Improving a minibinder against a DUF460 domain-containing protein

The target, a DUF460 domain-containing protein from unclassified bacteria: MAEVKIGYIDILGDPRAGYIGGVLVTDRVGVPIEFRHTELVNPGRVQKVLYGKSLERFLKCESLAKCLLTDLDNKPDLLVVPDAEYYQLTRTFNFPFVQLSKAAKEPLQKHGEAVDVSESEALLQIASIREPLRIKVDRKNAPAMAGLKTLLADLGRTMDLLEPAARVQAALKEILTDLVRESK

The starting design, a 63-residue minibinder: MEPKAPRDRETGILLTSYYPGGRYRTRVWIGDRFYVINVDLAARRTTVYVFDEDDNLLSEETY

The predicted pose of the binder on its target:
């Protein structure tokens, strides 16, 4: 049976410093099996003028994220994303995109218990966290919600579902620090 | 007109991937060539692949 793979993507930066992105793919216990990152990408002056306020969205979703997700050696069964801007990529890739966070809500009764907020949003109790886990998907992935609840409940028994996202951010910050030091 | 999403080959964005066992791969599109550099630290080997625009292998060198 094929081993389940979970992906975590993030992109850090701003228009002055430039942007760096990364994707981490882990096994069911959160051990990394592939980590891919970009170089520091600074948009050119022409790109800044042409895209204006949309520059960050373009860099995140039409440039860096697409590069990071294309031809991964270890294709994930789901991708954890930090915000809804990434959902536009669901038309390009065959795995569901999901946002995960702790909900500021009363805990549910037991591990695996779930409550639907909408067709694309649910609360799921994981025994290792007091607050329920909030699961949000794009409307395209709403039919996958039932399967995602089951999968995430199972994964939650063997890993901290939120920790790898922080690990990606930390790794990108370390890489960015090294790149700035080396450019001197 | 809506901006087009750049591809790593068109934009030249350098990508680095890390794998278990001390392996990593760097890939970048430069001009009309696609470069893949594989490093295996345990074997102390580096292999550089060069491909053309049609994915034909032009060169493979191991160091």
């Amino acid at each position: 049976m094929a081993e389940v793979k979970i992906g975590y993507i993030d992109i850090l930066g701003d228009p002055r410093a430039g942007y760096i992105g990364g994707v981490l793919v882990t096994d069911r216990v959160g051990v990394p099996i592939e980590f891919r990152h970009t170089e520091l990408v600074n948009p050119g002056r022409v790109q800044k003028v042409l895209y204006g306020k949309s520059l960050e969205r373009f860099l995140k979703c039409e440039s860096l994220a697409k590069c990071l997700l294309t031809d991964l050696d270890n294709k994930p069964d789901l991708l954890v994303v930090p915000d809804a801007e990434y959902y536009q990529l669901t038309r390009t890739f065959n795995f569901p995109f999901v946002q995960l966070s702790k909900a500021a809500k009363e805990p549910l009764q037991k591990h695996g218990e779930a409550v639907d907020v909408s067709e694309s949003e649910a609360l799921l109790q994981i025994a290792s966290i007091r607050e329920p886990l909030r699961i949000k998907v794009d409307r395209k992935n709403a039919p996958a919600m039932a399967g995602l609840k089951t999968l995430l409940a199972d994964l939650g028994r063997t890993m901290d579902l939120l920790e790898p996202a922080a690990r990606v951010q930390a790794a990108l910050k370390e890489i960015l620090t090294d790149l700035v030091r080396e450019s001197k | 007109m809506e901006p087009k999403a750049p591809r790593d080959r068109e934009t030249g964005i350098l990508l680095t991937s890390y794998y278990p066992g001390g392996r990593y791969r760097t890939r970048v599109w430069i001009g009309d060539r696609f470069y893949v550099i594989n490093v295996d630290l345990a074997a102390r080997r580096t292999t550089v692949y060069v491909f053309d625009e049609d994915d034909n292998l032009l060169s493979e060198e191991t160091y």

The site centers on a target strand running from Ile33 to Thr38, flanked by a helix bearing Leu64 and Cys67 and a loop bearing Asp73. The binder lays its first strand alongside, with backbone hydrogen bonds from its Leu14, Thr16 and Tyr18 to the target's Glu39, His37 and Phe35. Nothing here is measured in a laboratory; all structures and effects on binding are computed. Mutations always refer to the binder, and the starting design is the first running best.

Round 1 changes Pro6 to Leu and Tyr18 to Leu. There is reason to expect weaker binding. Pro6, in the first helix, has no lasting target contact, whereas strand residue Tyr18 rests against the target's His37. The variant cannot be placed reliably, so losing that ring contact is only a possible cause.

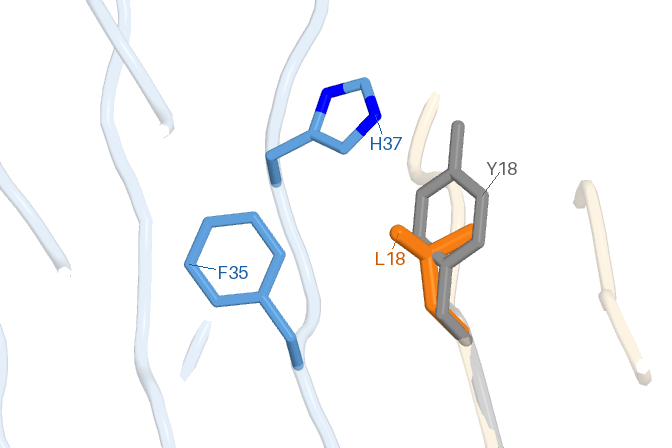
Tyr18 to Leu near Phe35 and His37, with the old side chain gray, the new one orange and target residues blue. Each close-up shows one of several predicted models, with close polar atoms joined by dashes; some don't hold up in repeat predictions, and the text doesn't count them.

Round 2 changes Ser17 to Ile and Tyr19 to Glu. In terms of predicted binding, this is a large step backward. On the first strand, Ser17 hydrogen-bonds to the target's Arg36, while Tyr19 hydrogen-bonds to and lies against its Glu34 and Asp73. No dependable structure emerges, but isoleucine lacks a hydroxyl, and glutamate would probably be repelled by those acids.

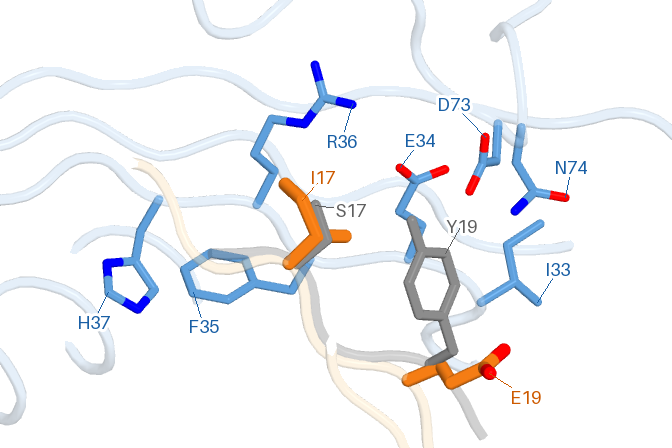
Tyr19 to Glu and Ser17 to Ile, overlaid on the earlier pose, near target Glu34, Arg36 and Asp73.

Round 3 changes Pro3 to Ile, Lys4 to Val and Arg25 to Tyr. The modelled complex binds less tightly than the running best, with an uncertain geometry. The first two are loop residues without persistent target contacts. Arg25, on the second strand, forms a salt bridge with the target's Asp73, which neutral tyrosine cannot reproduce.

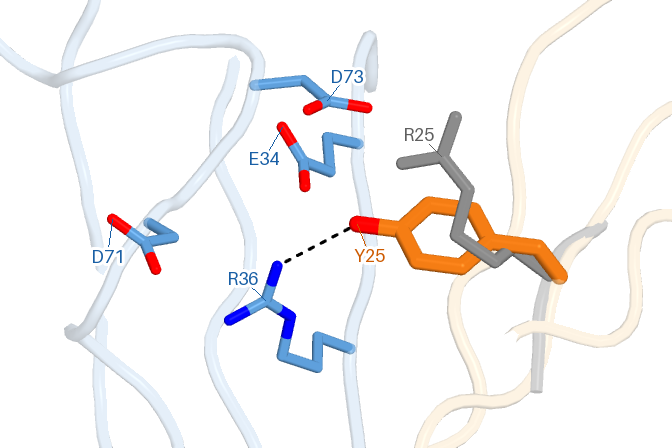
Arg25 to Tyr near target Glu34, Arg36 and Asp73.

Round 4 changes Ala5 to Lys and Tyr19 to Asn. Binding is expected to be much weaker, and the binder finds no convincing placement. Loop residue Ala5 has no regular target partner, so suspicion falls on position 19. Asparagine can hydrogen-bond, but may be too small to cover the target's Glu34 and Asp73.

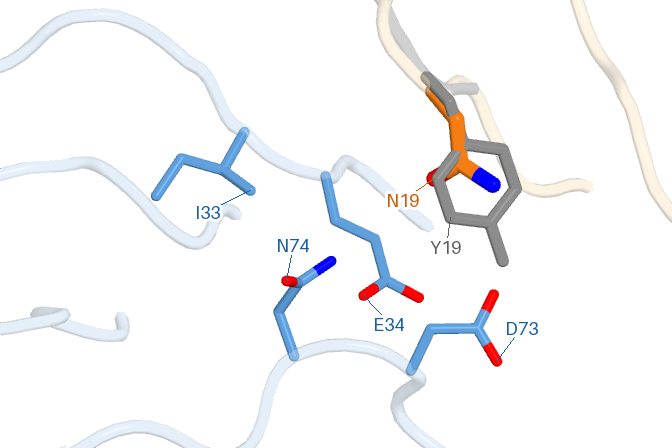
Tyr19 to Asn near target Glu34 and Asp73.

Round 5 changes Leu14 to Phe, Pro20 to Ile and Arg27 to Phe. The prediction is a major setback. Leu14 and Pro20, in loops at either end of the first strand, touch the target's Glu39 and Ile33 respectively. Removing second-strand Arg27 might ease repulsion from the target's Arg36, but without a trustworthy structure the three effects cannot be separated.

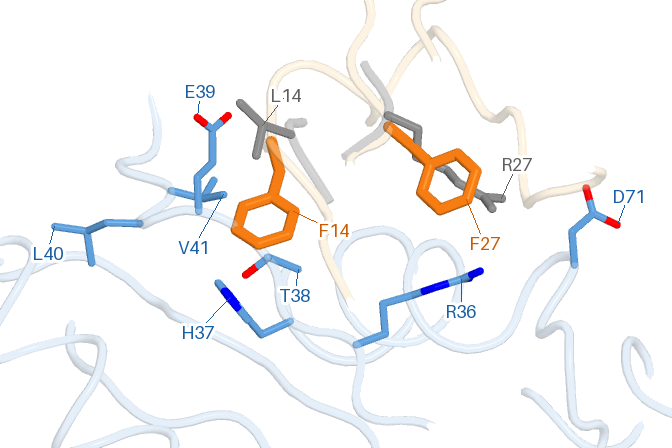
Leu14 to Phe and Arg27 to Phe, overlaid on the earlier pose, near target Arg36 and Glu39.

Round 6 changes Ala5 to Met, Asp8 to Val and Pro20 to Tyr. The complex is computed to bind far less tightly, and its arrangement is unresolved. Asp8, in the first helix, originally leans on the target's Cys67. Pro20 is again replaced, hinting that its rigid ring helps shape the loop beside the target's Ile33.

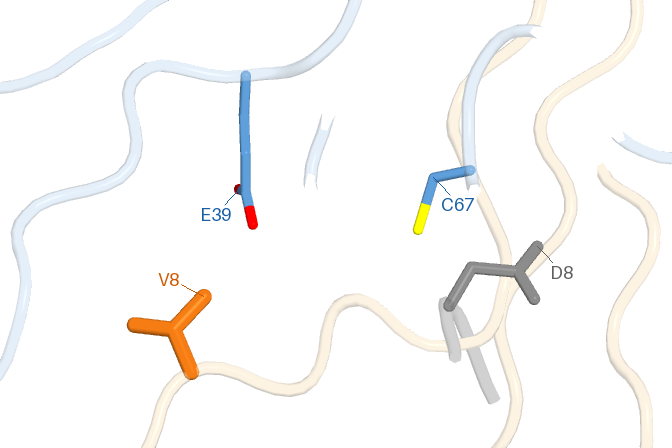
Asp8 to Val, overlaid on the earlier pose, near target Glu39 and Cys67.

Round 7 changes Ile13 to Leu and Tyr19 to Phe. There is reason to expect stronger binding, and this becomes the running best. Loop residue 13 keeps the target's Thr38 and Cys67 and trades Val41 for Glu39 and Leu64, perhaps fitting the nonpolar helix surface better. Phe19 gives up tyrosine's hydrogen bonds yet still lies against the target's Glu34 and Asp73, suggesting that the ring matters more than the hydroxyl.

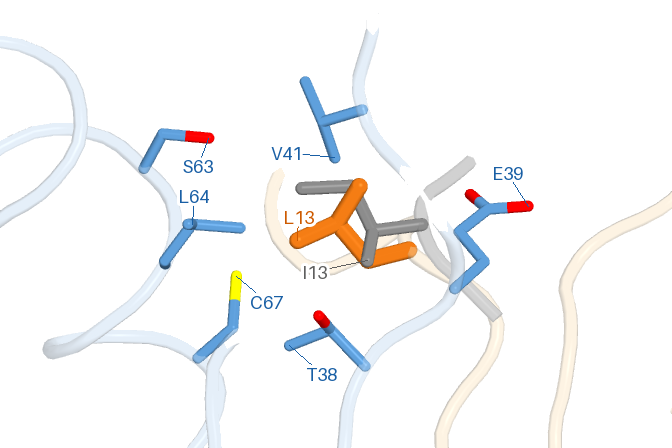
Ile13 to Leu among target Thr38, Val41, Leu64 and Cys67.

Round 8 changes Leu13 to Met, Thr16 to Glu and Ser17 to Asn. Predicted binding falls far behind the running best, with no reliable structure. Flexible methionine may fit the target's Leu64 and Cys67 less well. Glutamate brings charge to where Thr16 meets the target's His37, and asparagine may not reproduce serine's bond to its Arg36.

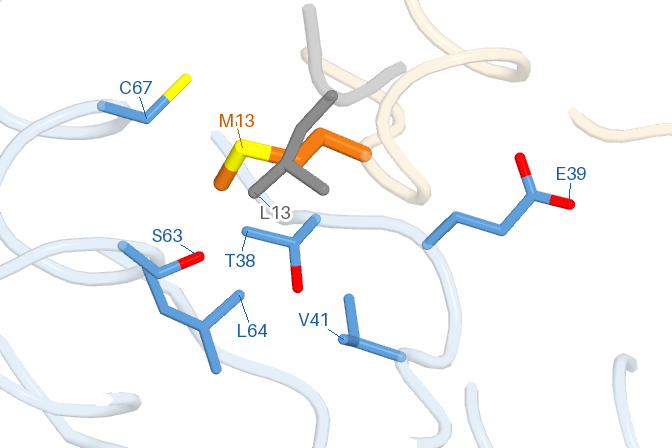
Leu13 to Met near target Thr38, Leu64 and Cys67.

Round 9 changes Leu13 to Phe and Phe19 to Ile. The modelled complex binds much less tightly and cannot be positioned with confidence. A ring may crowd the space by the target's Leu64 and Cys67, while branched isoleucine lacks the flat face that covers its Glu34 and Asp73.

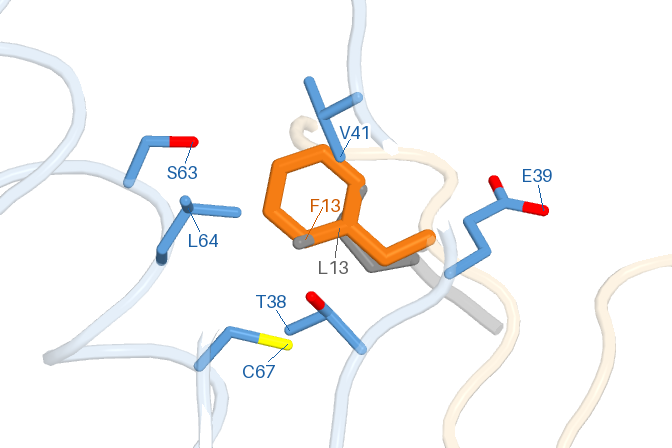
Leu13 to Phe near target Val41, Leu64 and Cys67.

Round 10 changes Leu15, Thr16 and Ser17 all to Glu. Far weaker binding is expected. These strand residues contact the target's Arg36, His37, Thr38 and Cys67. Although Arg36 could attract an acid, no credible complex forms, possibly because adjacent negative charges are costly to bury and destabilize the strand.

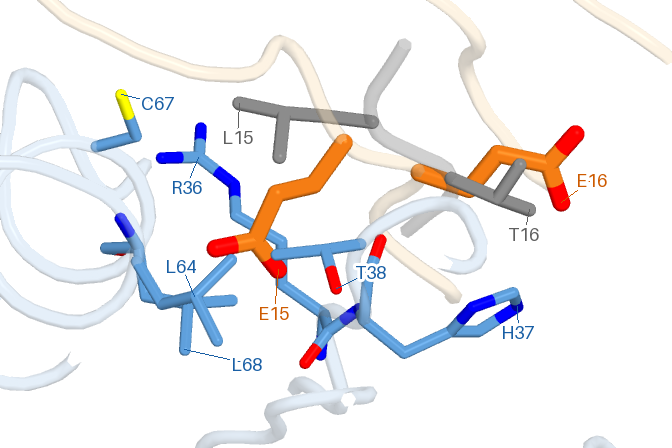
Thr16 to Glu and Leu15 to Glu, overlaid on the earlier pose, near target Arg36, His37 and Cys67.

Round 11 changes Lys4 to Arg and Thr16 to Val. In terms of predicted binding, this is an improvement, and both mutations carry forward. Position 4 still has no lasting target contact, and Val16 keeps threonine's backbone bond and packing with the target's His37. Binder Arg27 gains a salt bridge to the target's Asp71. Valine suits strands, but the contacts at the mutated positions do not explain the gain.

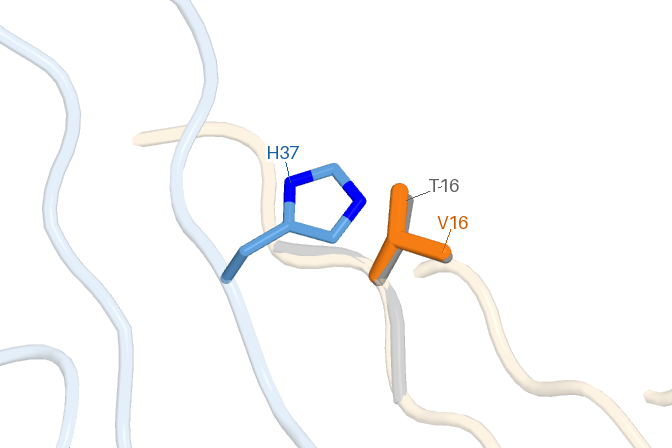
Thr16 to Val beside target His37.

Round 12 changes Arg7 to Val and Leu15 to Arg. The complex is computed to bind less tightly. Val7, in the first helix, settles against the target's Asp71, which Arg7 only grazes. Arg15, however, loses leucine's contact with the target's Thr38 and brings a positive charge close to its Arg36. That repulsion and the loss of binder Arg27's salt bridge plausibly outweigh new hydrogen bonds from binder Ser17 and Tyr18.

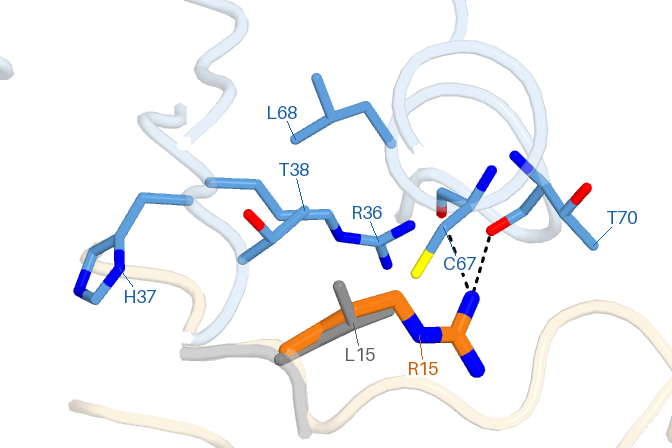
Leu15 to Arg near target Arg36, Thr38 and Cys67.

Round 13 changes Gly12 to Arg, Leu14 to Asn and Phe34 to Leu. Stronger binding is expected, and all three join the running best. Asn14 keeps the backbone bonds to the target's Glu39 and adds a side-chain hydrogen bond, a likely contributor. Loop residue 12 still only brushes Glu39, and binder position 34, on the third strand, remains without a steady partner. Elsewhere, binder Tyr18 loses its packing against the target's His37, and Arg25 replaces Arg27 as the positive charge near the target's Arg36.

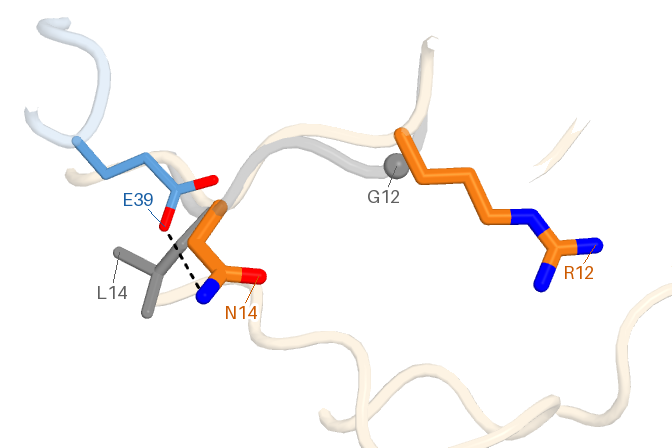
Leu14 to Asn and Gly12 to Arg near target Glu39.

Round 14 changes Leu15 to Met and Phe19 to Ala. For predicted binding, this is a large step backward. Met15 keeps the target's Arg36 and Thr38 and also reaches His37, Cys67 and Leu68. Ala19 abandons the target's Glu34 and Asp73 and merely skims Ile33. The wider reach of methionine apparently cannot make up for the missing ring.

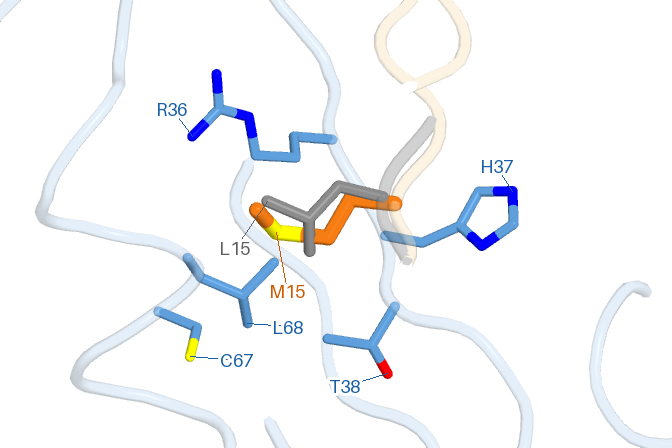
Leu15 to Met near target Arg36, Thr38, Cys67 and Leu68.

Round 15 changes Leu15 to Thr and Val16 to Ala. The modelled complex binds about as tightly as the running best, which stays in place. Thr15 retains leucine's packing on the target's Arg36 and Thr38 and adds a hydrogen bond to Arg36. Ala16 preserves the backbone bond and contact with the target's His37. Smaller side chains seem acceptable here, though a gain and a loss could be cancelling.

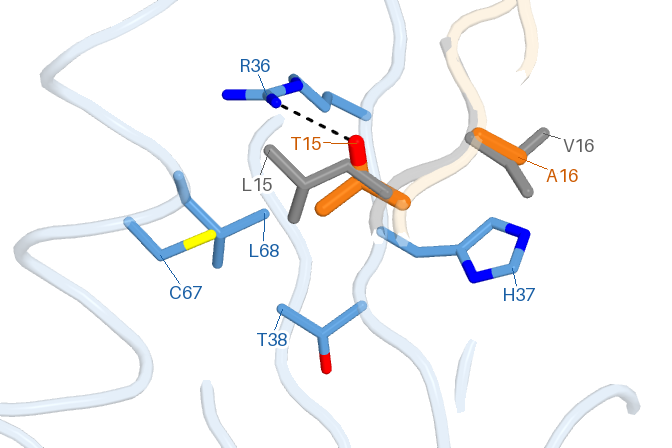
Leu15 to Thr and Val16 to Ala near target Arg36, His37 and Thr38.

Round 16 changes Tyr18 to Arg and Phe19 to Asn. There is reason to expect much weaker binding, and no dependable structure results. Tyr18 now meets the target's Phe35 through its backbone, which arginine could also do. The likelier problem is again the loss of the ring over the target's Glu34 and Asp73.

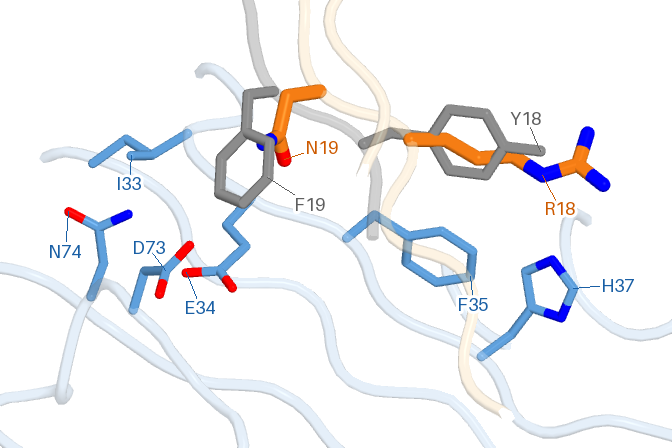
Phe19 to Asn and Tyr18 to Arg near target Glu34, Phe35 and Asp73.

Round 17 changes Leu15 to Tyr, Val16 to Trp and Arg25 to Ile. Predicted binding slips behind the running best. Tyr15 swaps the target's Thr38 for Cys67, and Trp16 extends from His37 to Thr38 and Glu39. Ile25 escapes repulsion from the target's Arg36 but forfeits the salt bridge to Asp73, a loss the larger rings may not offset.

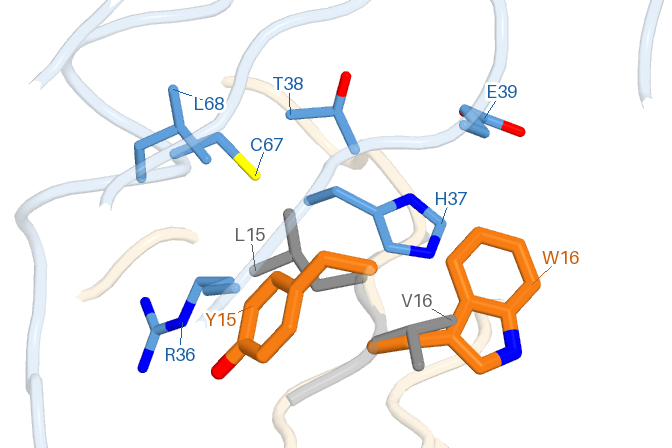
Val16 to Trp and Leu15 to Tyr near target Arg36, His37, Thr38 and Cys67.

The best design overall comes from round 13: MEPRAPRDRETRLNLVSYFPGGRYRTRVWIGDRLYVINVDLAARRTTVYVFDEDDNLLSEETY

It carries Lys4 to Arg, Gly12 to Arg, Ile13 to Leu, Leu14 to Asn, Thr16 to Val, Tyr19 to Phe and Phe34 to Leu. Its interface is confidently modelled, and it is predicted to bind far better than the start.

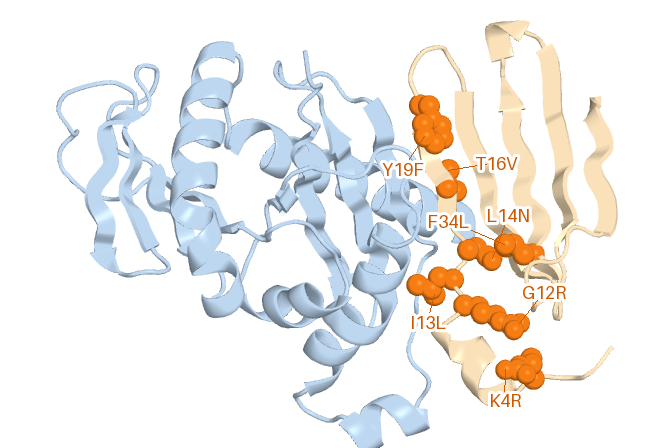
The final complex, with the target pale blue, the binder pale orange and side chains that differ from the start as orange spheres.

Since every round combines mutations, preferences at single positions are inferences. The predictions favor a binder whose positions 14, 16 and 18 pair through the backbone with the target's Glu39, His37 and Phe35. They favor leucine at 13 against the target's Val41, Leu64 and Cys67, a hydrogen-bonding asparagine at 14, leucine or threonine at 15, and a small, uncharged side chain at 16. Ser17 is best kept for the target's Arg36, along with Tyr18 and with Pro20 beside the target's Ile33. The most consistent signal is an aromatic ring at 19 over the target's Glu34 and Asp73, with Arg25 supplying a salt bridge to Asp73. The predictions argue against removing that ring or that bridge, placing acids along the pairing strand, putting a positive charge at 15, or adding bulk simply to touch more of the target.